# Refining a helical minibinder against MraZ

The starting design is a 74-residue minibinder whose two helices lie against a largely helical surface of MraZ, a transcriptional regulator from Bacillota.

Target sequence: MLTGEYQHSMDPKGRVTVPSRFREELGERFYVMIGTDGCLNLLSEEQVGIATEKIKALPPKQAKLLLRKTFGQAAEVEPDKQGRILIPEKLREHAGLIKDVTLVGASTRAELWDTERWQAYNDAQSPEDVEELMNLLTF

Starting binder sequence: SSEEAKARIKRILANSHRRRIAVLARRVRRRRREAAGGSEEERAEVERRIEREERQLAEDYERKLFFLEVLFAQ

Here is the predicted structure of the unmutated complex.
Amino acid sequence: MLTGEYQHSMDPKGRVTVPSRFREELGERFYVMIGTDGCLNLLSEEQVGIATEKIKALPPKQAKLLLRKTFGQAAEVEPDKQGRILIPEKLREHAGLIKDVTLVGASTRAELWDTERWQAYNDAQSPEDVEELMNLLTF
Amino acid sequence: SSEEAKARIKRILANSHRRRIAVLARRVRRRRREAAGGSEEERAEVERRIEREERQLAEDYERKLFFLEVLFAQ
Repeated sequence: MLTGEYQHSMDPKGRVTVPSRFREELGERFYVMIGTDGCLNLLSEEQVGIATEKIKALPPKQAKLLLRKTFGQAAEVEPDKQGRILIPEKLREHAGLIKDVTLVGASTRAELWDTERWQAYNDAQSPEDVEELMNLLTF
Repeated sequence: SSEEAKARIKRILANSHRRRIAVLARRVRRRRREAAGGSEEERAEVERRIEREERQLAEDYERKLFFLEVLFAQ
């Protein structure tokens, strides 16, 4: 289970440290792909499989579109000896990564954010909306 | 009901989008101020990143609305 929030710096080559606790859950090789709200998702091979099956449960035309968009730019990564992964340029552009990055554990995935975007995302959240969503999911 | 749940989620999405627009506008103003003393290339890069982020925010909202319609079309 991926939990916690970790702030690091991306180096000039586009490498980002992944905490050892996250690497234990993600495995020696895992995937980086586009996420929602302008972040990147880090998924183990197992979690990619589960996400794929969820997308396939949608109507076929929509499923095909989402699979292509989701995995067309996905990158398989392997952390180096210092625990760093290389984020491809297209994915860095999607997430607006400049220097300061935040890794967030989100249960079955990790999210990689530009730190300023992460702060802005949190600033835009409303306790009122969270309560209403919780009420819709109650029980 | 299913119709009521869809309407409530749609309102949450709209309110969230409005707040994210306001937050982004504040960040855009700050970035432009910080870049004002920079080189022409630095300022141009800031403007490209701003435009990209504004476009992504709009596209993300439209995608969420589309997905909501798909979920409740059944």

On binder helix 1, I9 and I12 rest against target L136 and L133, respectively, and V23 covers target A120, D123 and A124. Arginines meet the surrounding acids: R8 pairs with target E132, R19 with target D129, R20 with target D37, and R27, R30 and R31 with target E116. On helix 2, E53 and Q56 engage target R117, K64 pairs with target D37, and F66 and V70 lean on target Q62.

All structures and binding effects described here are computed predictions, not laboratory measurements. Each mutant is built from and compared with the best design so far, called the reference, which is initially the starting design. Residues belong to the binder unless marked as the target's.

## Mutant 1

With R11E and R20V in helix 1, predicted binding is much weaker. R11 only grazes target E132, and the glutamate has no lasting partner. V20 still touches target A124 but cannot form the salt bridge to target D37, and nearby R19 and V23 lose some packing. The missing bridge is a plausible cause, although the two changes are not separated.

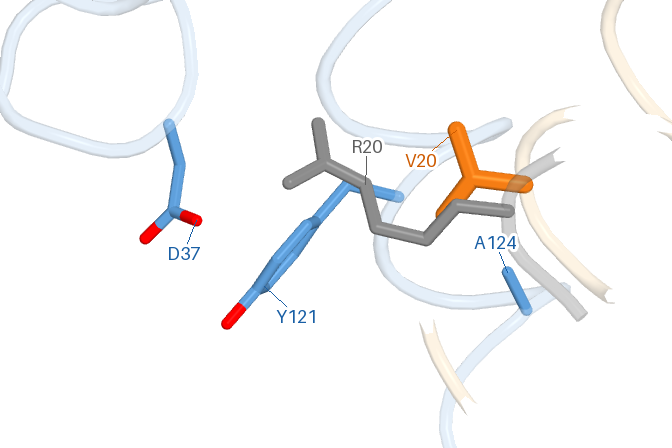
R20V near target D37, Y121 and A124, with the old side chain gray, the new one orange and target residues blue. In every panel, a dashed line is a polar contact in that particular model; some don't hold up in repeat predictions, and the text doesn't count them.

## Mutant 2

The combination R27A, Q56M and V70I ranks lower than the reference. Alanine is too short to keep R27's contacts with target E116 and A120. Methionine lies against target G96 and R117, giving up glutamine's hydrogen bonds to target R117 and the target H94 backbone. I70 still meets target Q62, so the lost polar contacts are the likelier cost.

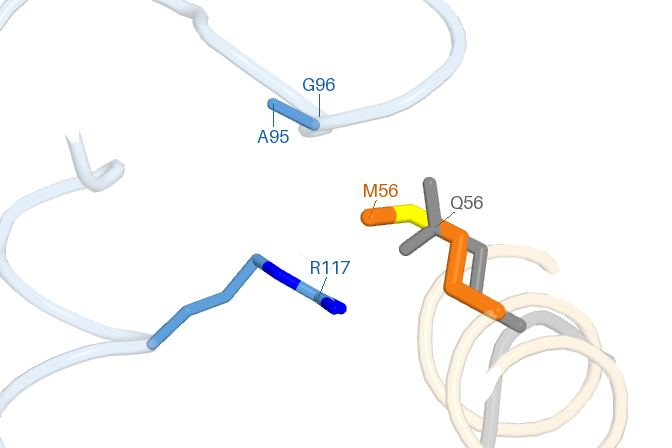
Q56M near target A95, G96 and R117, with the old binder laid onto the new pose.

## Mutant 3

S16A, R20K and R31M, all in helix 1, are together predicted to be very damaging. Position 16 remains at the fringe of target D129, and K20 keeps the bridge to target D37 while touching target Y121 and A124. The clearest loss is the bridge from position 31 to target E116, which neutral methionine cannot make, though this may not explain so large a drop.

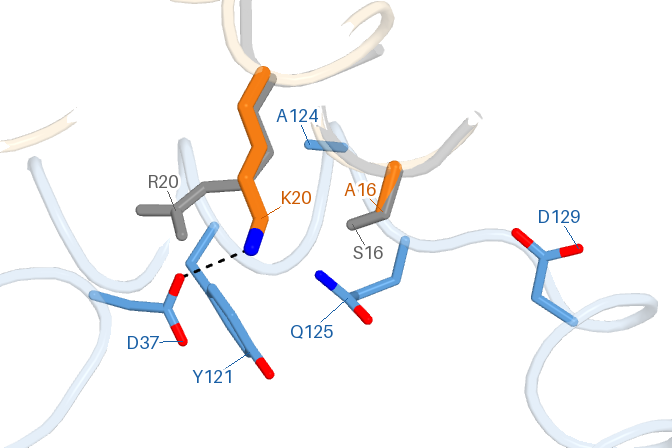
R20K and S16A beside target D37, Y121, A124 and D129.

## Mutant 4

When R20N, F66Q and F67Y are introduced, predicted affinity falls. Short, neutral asparagine loses the bridge to target D37, and Q66 lacks the ring that rested on target Q62. Position 67 has no stable contact in either form, which points toward the other changes.

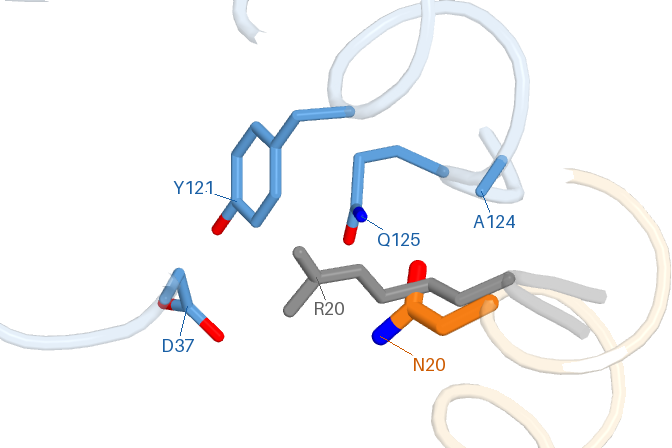
R20N with target D37, Y121, A124 and Q125.

## Mutant 5

I12S, R19Y and Q56H have a strongly negative predicted effect. The mutant cannot be placed reliably on the target, so its contacts are unknown. In the reference, I12 supplies nonpolar bulk against target L133, R19 bridges to target D129, and Q56 hydrogen-bonds to target H94 and R117. Disturbing both helices at once may remove too much support.

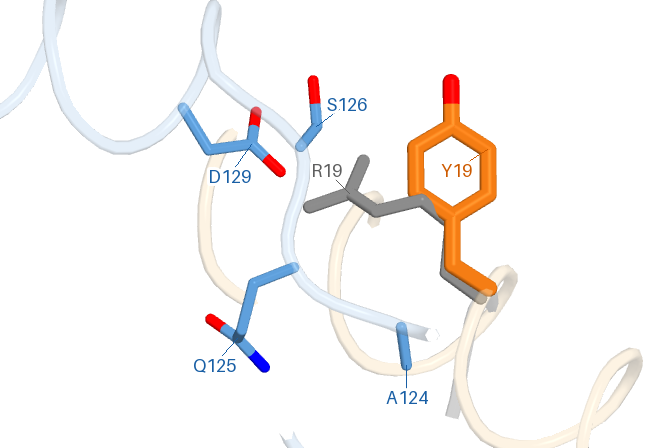
R19Y with target A124, Q125, S126 and D129.

## Mutant 6

Carrying R26Y, R49V and F66Y, this mutant ranks far lower, and its position on the target is uncertain. In the reference, R26 has no regular partner, while R49 touches target I98 and F66 touches target Q62. These modest contacts do not explain the size of the loss.

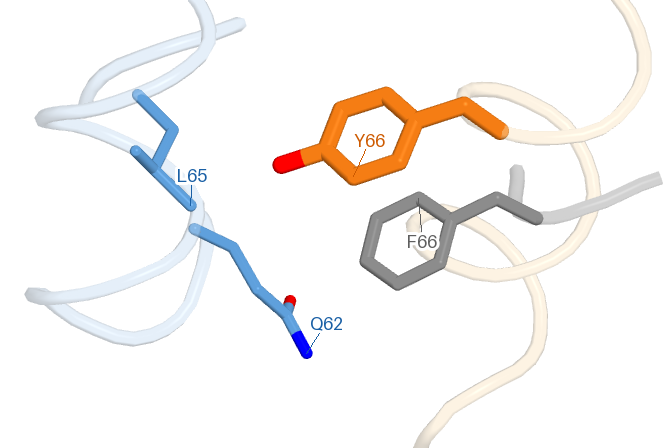
F66Y beside target Q62 and L65.

## Mutant 7

After N15R, R19M and R20T in helix 1, predicted affinity falls sharply. No dependable pose emerges. N15 only skims target D129, but R19 and R20 form salt bridges to target D129 and D37. Neither methionine nor threonine can do so, and the new arginine apparently fails to compensate.

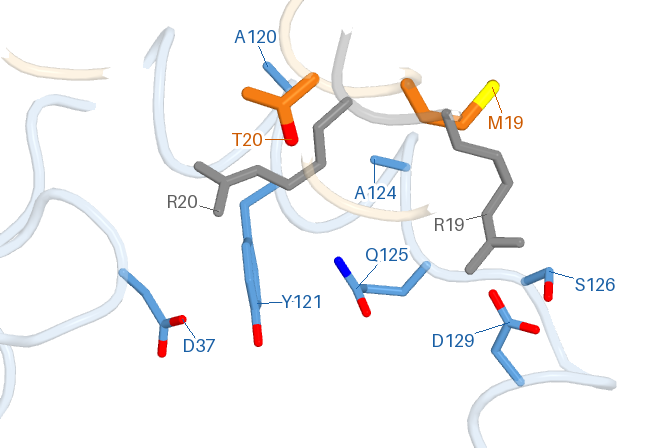
R19M and R20T among target D37, A124, S126 and D129.

## Mutant 8

R27Y, R63L and K64V make predicted binding much weaker, leaving the binder's placement unresolved. R63L removes a positive charge near target K69, which could ease repulsion. However, the other changes remove the charges that pair with target E116 and D37, probably outweighing any relief.

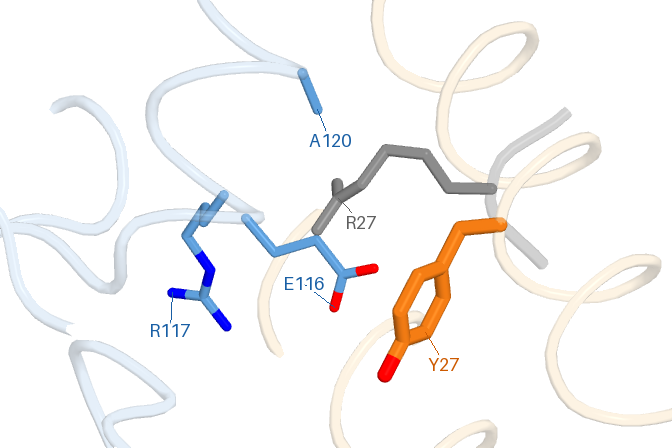
R27Y near target E116, R117 and A120.

## Mutant 9

The predicted effect of V23A, A36E and R63L is negative. Position 36 stays off the interface, and L63 only brushes target T36. Alanine at 23 no longer reaches target A120, D123 and A124, and R20 also slips off target A124. Valine's branched side chain seems to fill the space over these small target alanines.

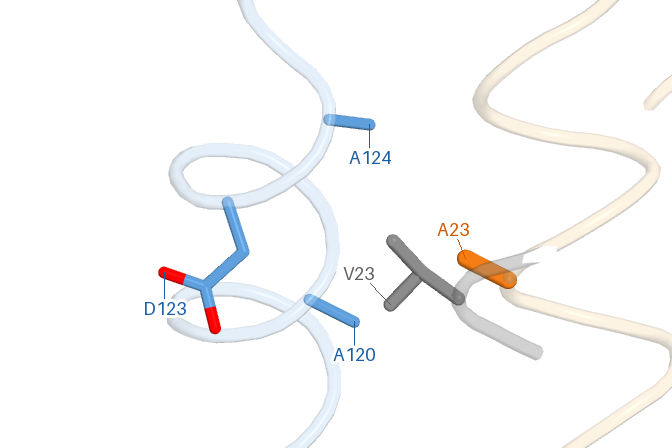
V23A opposite target A120, D123 and A124.

## Mutant 10

E3K, V23A and F67L together rank far lower. The same packing disappears at positions 23 and 20, supporting a role for valine. Positions 3 and 67 have no persistent target contact before or after, so the contacts leave the steeper decline unexplained.

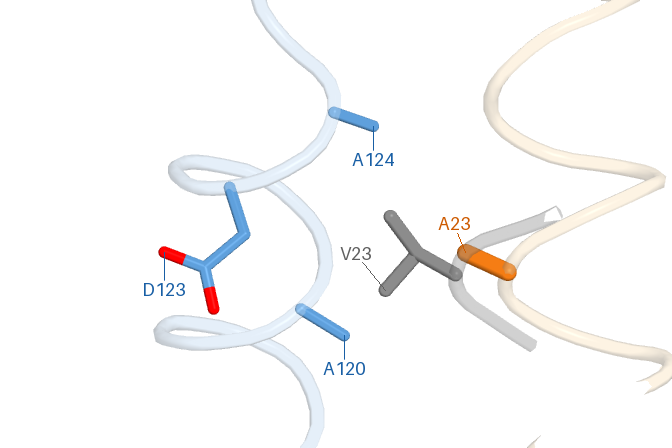
V23A beside target A120, D123 and A124.

## Mutant 11

With R31K and L71Y, predicted binding is stronger, and both changes pass into a new reference. Lysine preserves the salt bridge from helix 1 to target E116, while position 71, near the end of helix 2, has no settled contact as either residue. These contacts do not account for the gain, and neither change can be credited alone.

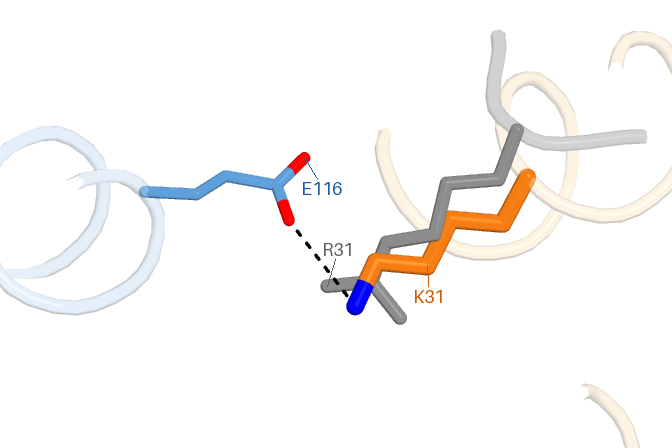
R31K facing target E116.

## Mutant 12

K31I, K64R and F67S are predicted to be very damaging. R64 retains the bridge to target D37, but isoleucine abandons target E116. In the current reference F67 lies against target L58 and L66, a nonpolar contact that small, polar serine loses. Both losses may contribute, as may reduced packing by R27 and F66.

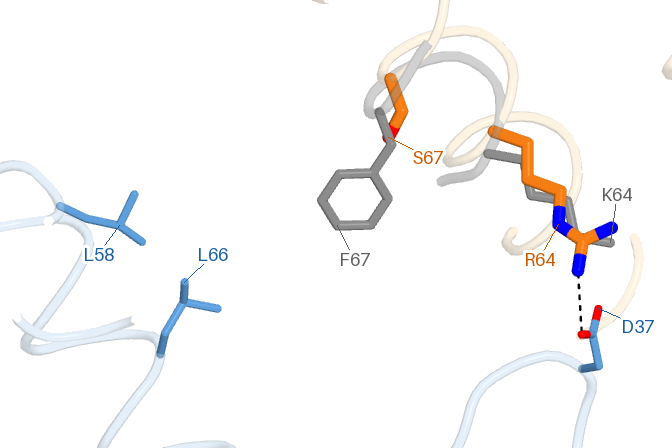
K64R and F67S with target D37, L58 and L66.

## Mutant 13

Predicted affinity for the R27Y, K31R and F66W mutant falls steeply. R31 still pairs with target E116, but Y27 scarcely reaches it. The bulkier W66 moves from target Q62 to target L65 and L66, while target R117 loses its packing with E53 and its hydrogen bond with Q56. The lost charge at 27 and a shifted helix 2 are both possible causes.

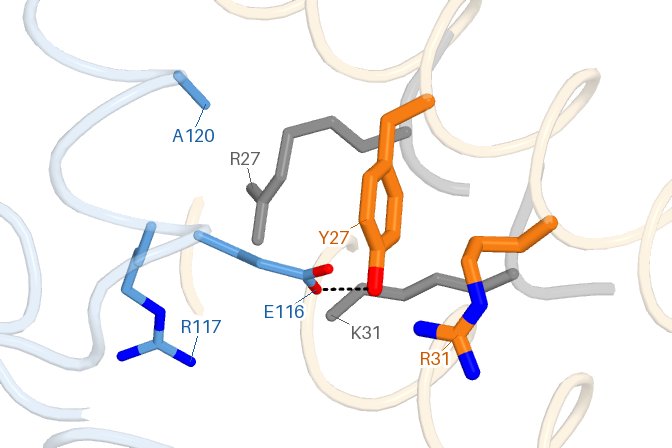
R27Y and K31R near target E116, R117 and A120.

## Mutant 14

G38S, E53D and D60S have a large negative predicted effect. Position 38 sits in a loop clear of the target. The shorter D53 keeps its bridge to target R117 but no longer lies against it. S60 trades a hydrogen bond to the target D37 backbone for bonds to target D37 and the target T36 backbone, and removes a like-charge pairing. That looks favorable, so the contacts explain the outcome poorly.

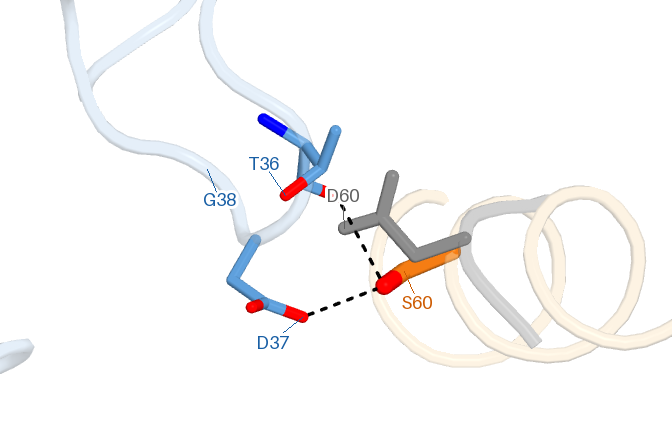
D60S beside target T36, D37 and G38.

## Mutant 15

After N15R, S16E and R63F, predicted affinity rises, and this mutant becomes the reference. N15 and S16 only graze target D129, whereas the longer R15 bridges to target D129 and E132, and E16 hydrogen-bonds to target Q125. On helix 2, an arginine that by now has no stable contact gives way to a ring nestled against target T36, L66 and K69. Each change adds contact, but their shares of the gain are unknown.

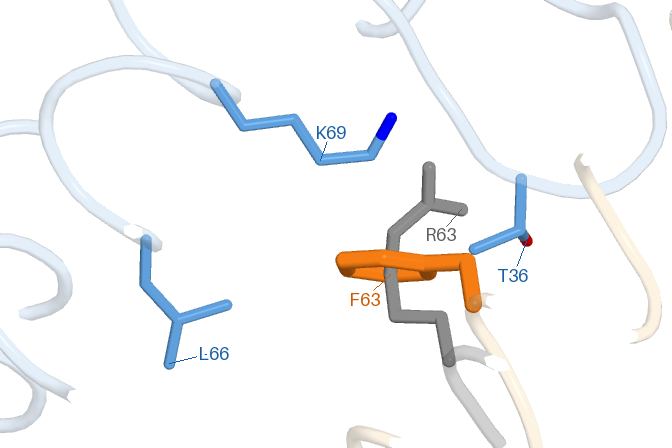
R63F with target T36, L66 and K69.

## Mutant 16

The pair E53D and F66L, both in helix 2, ranks lower. Aspartate again keeps the bridge to target R117 without the packing, and Q56 loses hydrogen bonds to target H94 and R117. Leucine also gives up the contact that F66 now makes with target L66. Glutamate's extra methylene may help organize the network around target R117.

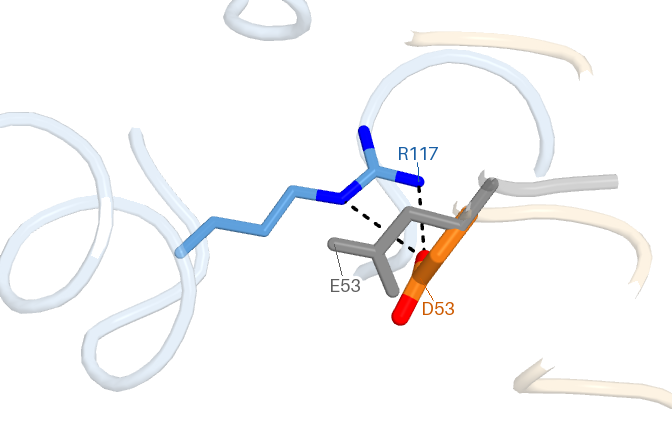
E53D facing target R117.

## Mutant 17

I9V, F66L and V70I are predicted to be tolerated, ranking about level with the reference, which is retained. V9 still covers target L133 and L136. I70 keeps target L58 but not target Q62, and leucine at 66 makes only glancing contact. Because F66L is accommodated here, E53D becomes the likelier source of the loss in mutant 16.

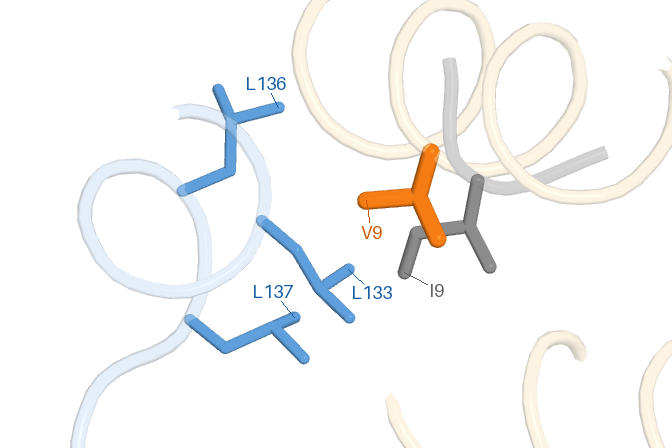
I9V near target L133, L136 and L137.

## Mutant 18

With R8L and E16D in helix 1, predicted binding is weaker. L8 touches target L136 just as R8 does. The shorter D16 loses the hydrogen bond to target Q125 and puts its negative charge near target D129, while R20 loses its bridge to target D37. A misplaced carboxylate may therefore unsettle neighboring contacts too.

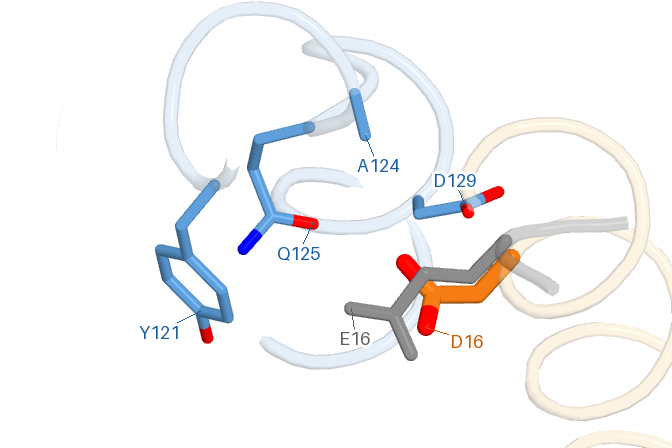
E16D among target Y121, A124, Q125 and D129.

## The final design and what MraZ asks of a binder

The best design is mutant 15, which carries N15R, S16E, R31K, R63F and L71Y. It ranks far higher than the starting design, and its interface is predicted with confidence.

Final binder sequence: SSEEAKARIKRILAREHRRRIAVLARRVRRKRREAAGGSEEERAEVERRIEREERQLAEDYEFKLFFLEVYFAQ

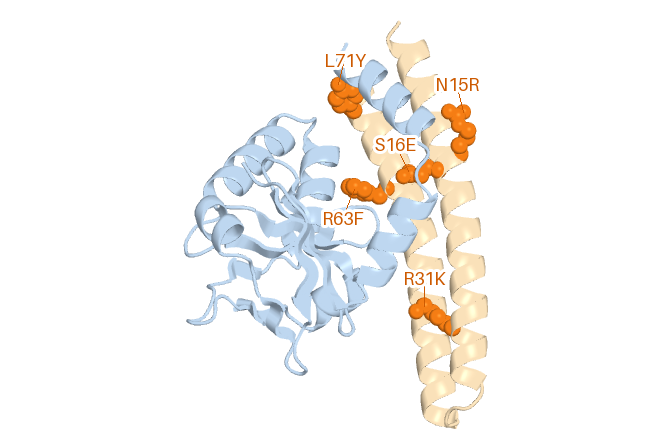
The final complex, with the target pale blue, the binder pale orange and side chains that differ from the start as orange spheres.

Because every mutant combines changes, preferences at single positions remain inferences. Along helix 1, the predictions favor long, positive side chains facing the target's acids: R15 and R19 at target D129, R20 at target D37, and R27, R30 and K31 at target E116. They also favor branched nonpolar residues at 9 and 12 near target L133, valine at 23 over target A120 and A124, and a glutamate at 16 that reaches target Q125.

Along helix 2, the favored arrangement has E53 and Q56 around target R117, a positive residue at 64 for target D37, and nonpolar side chains at 63, 66 and 70 against the patch around target L58 and L66. The predictions argue against neutralizing the salt bridges of helix 1, trimming V23 to alanine, or shortening E16 or E53 to aspartate. On this surface, a side chain appears to need suitable reach as well as suitable charge.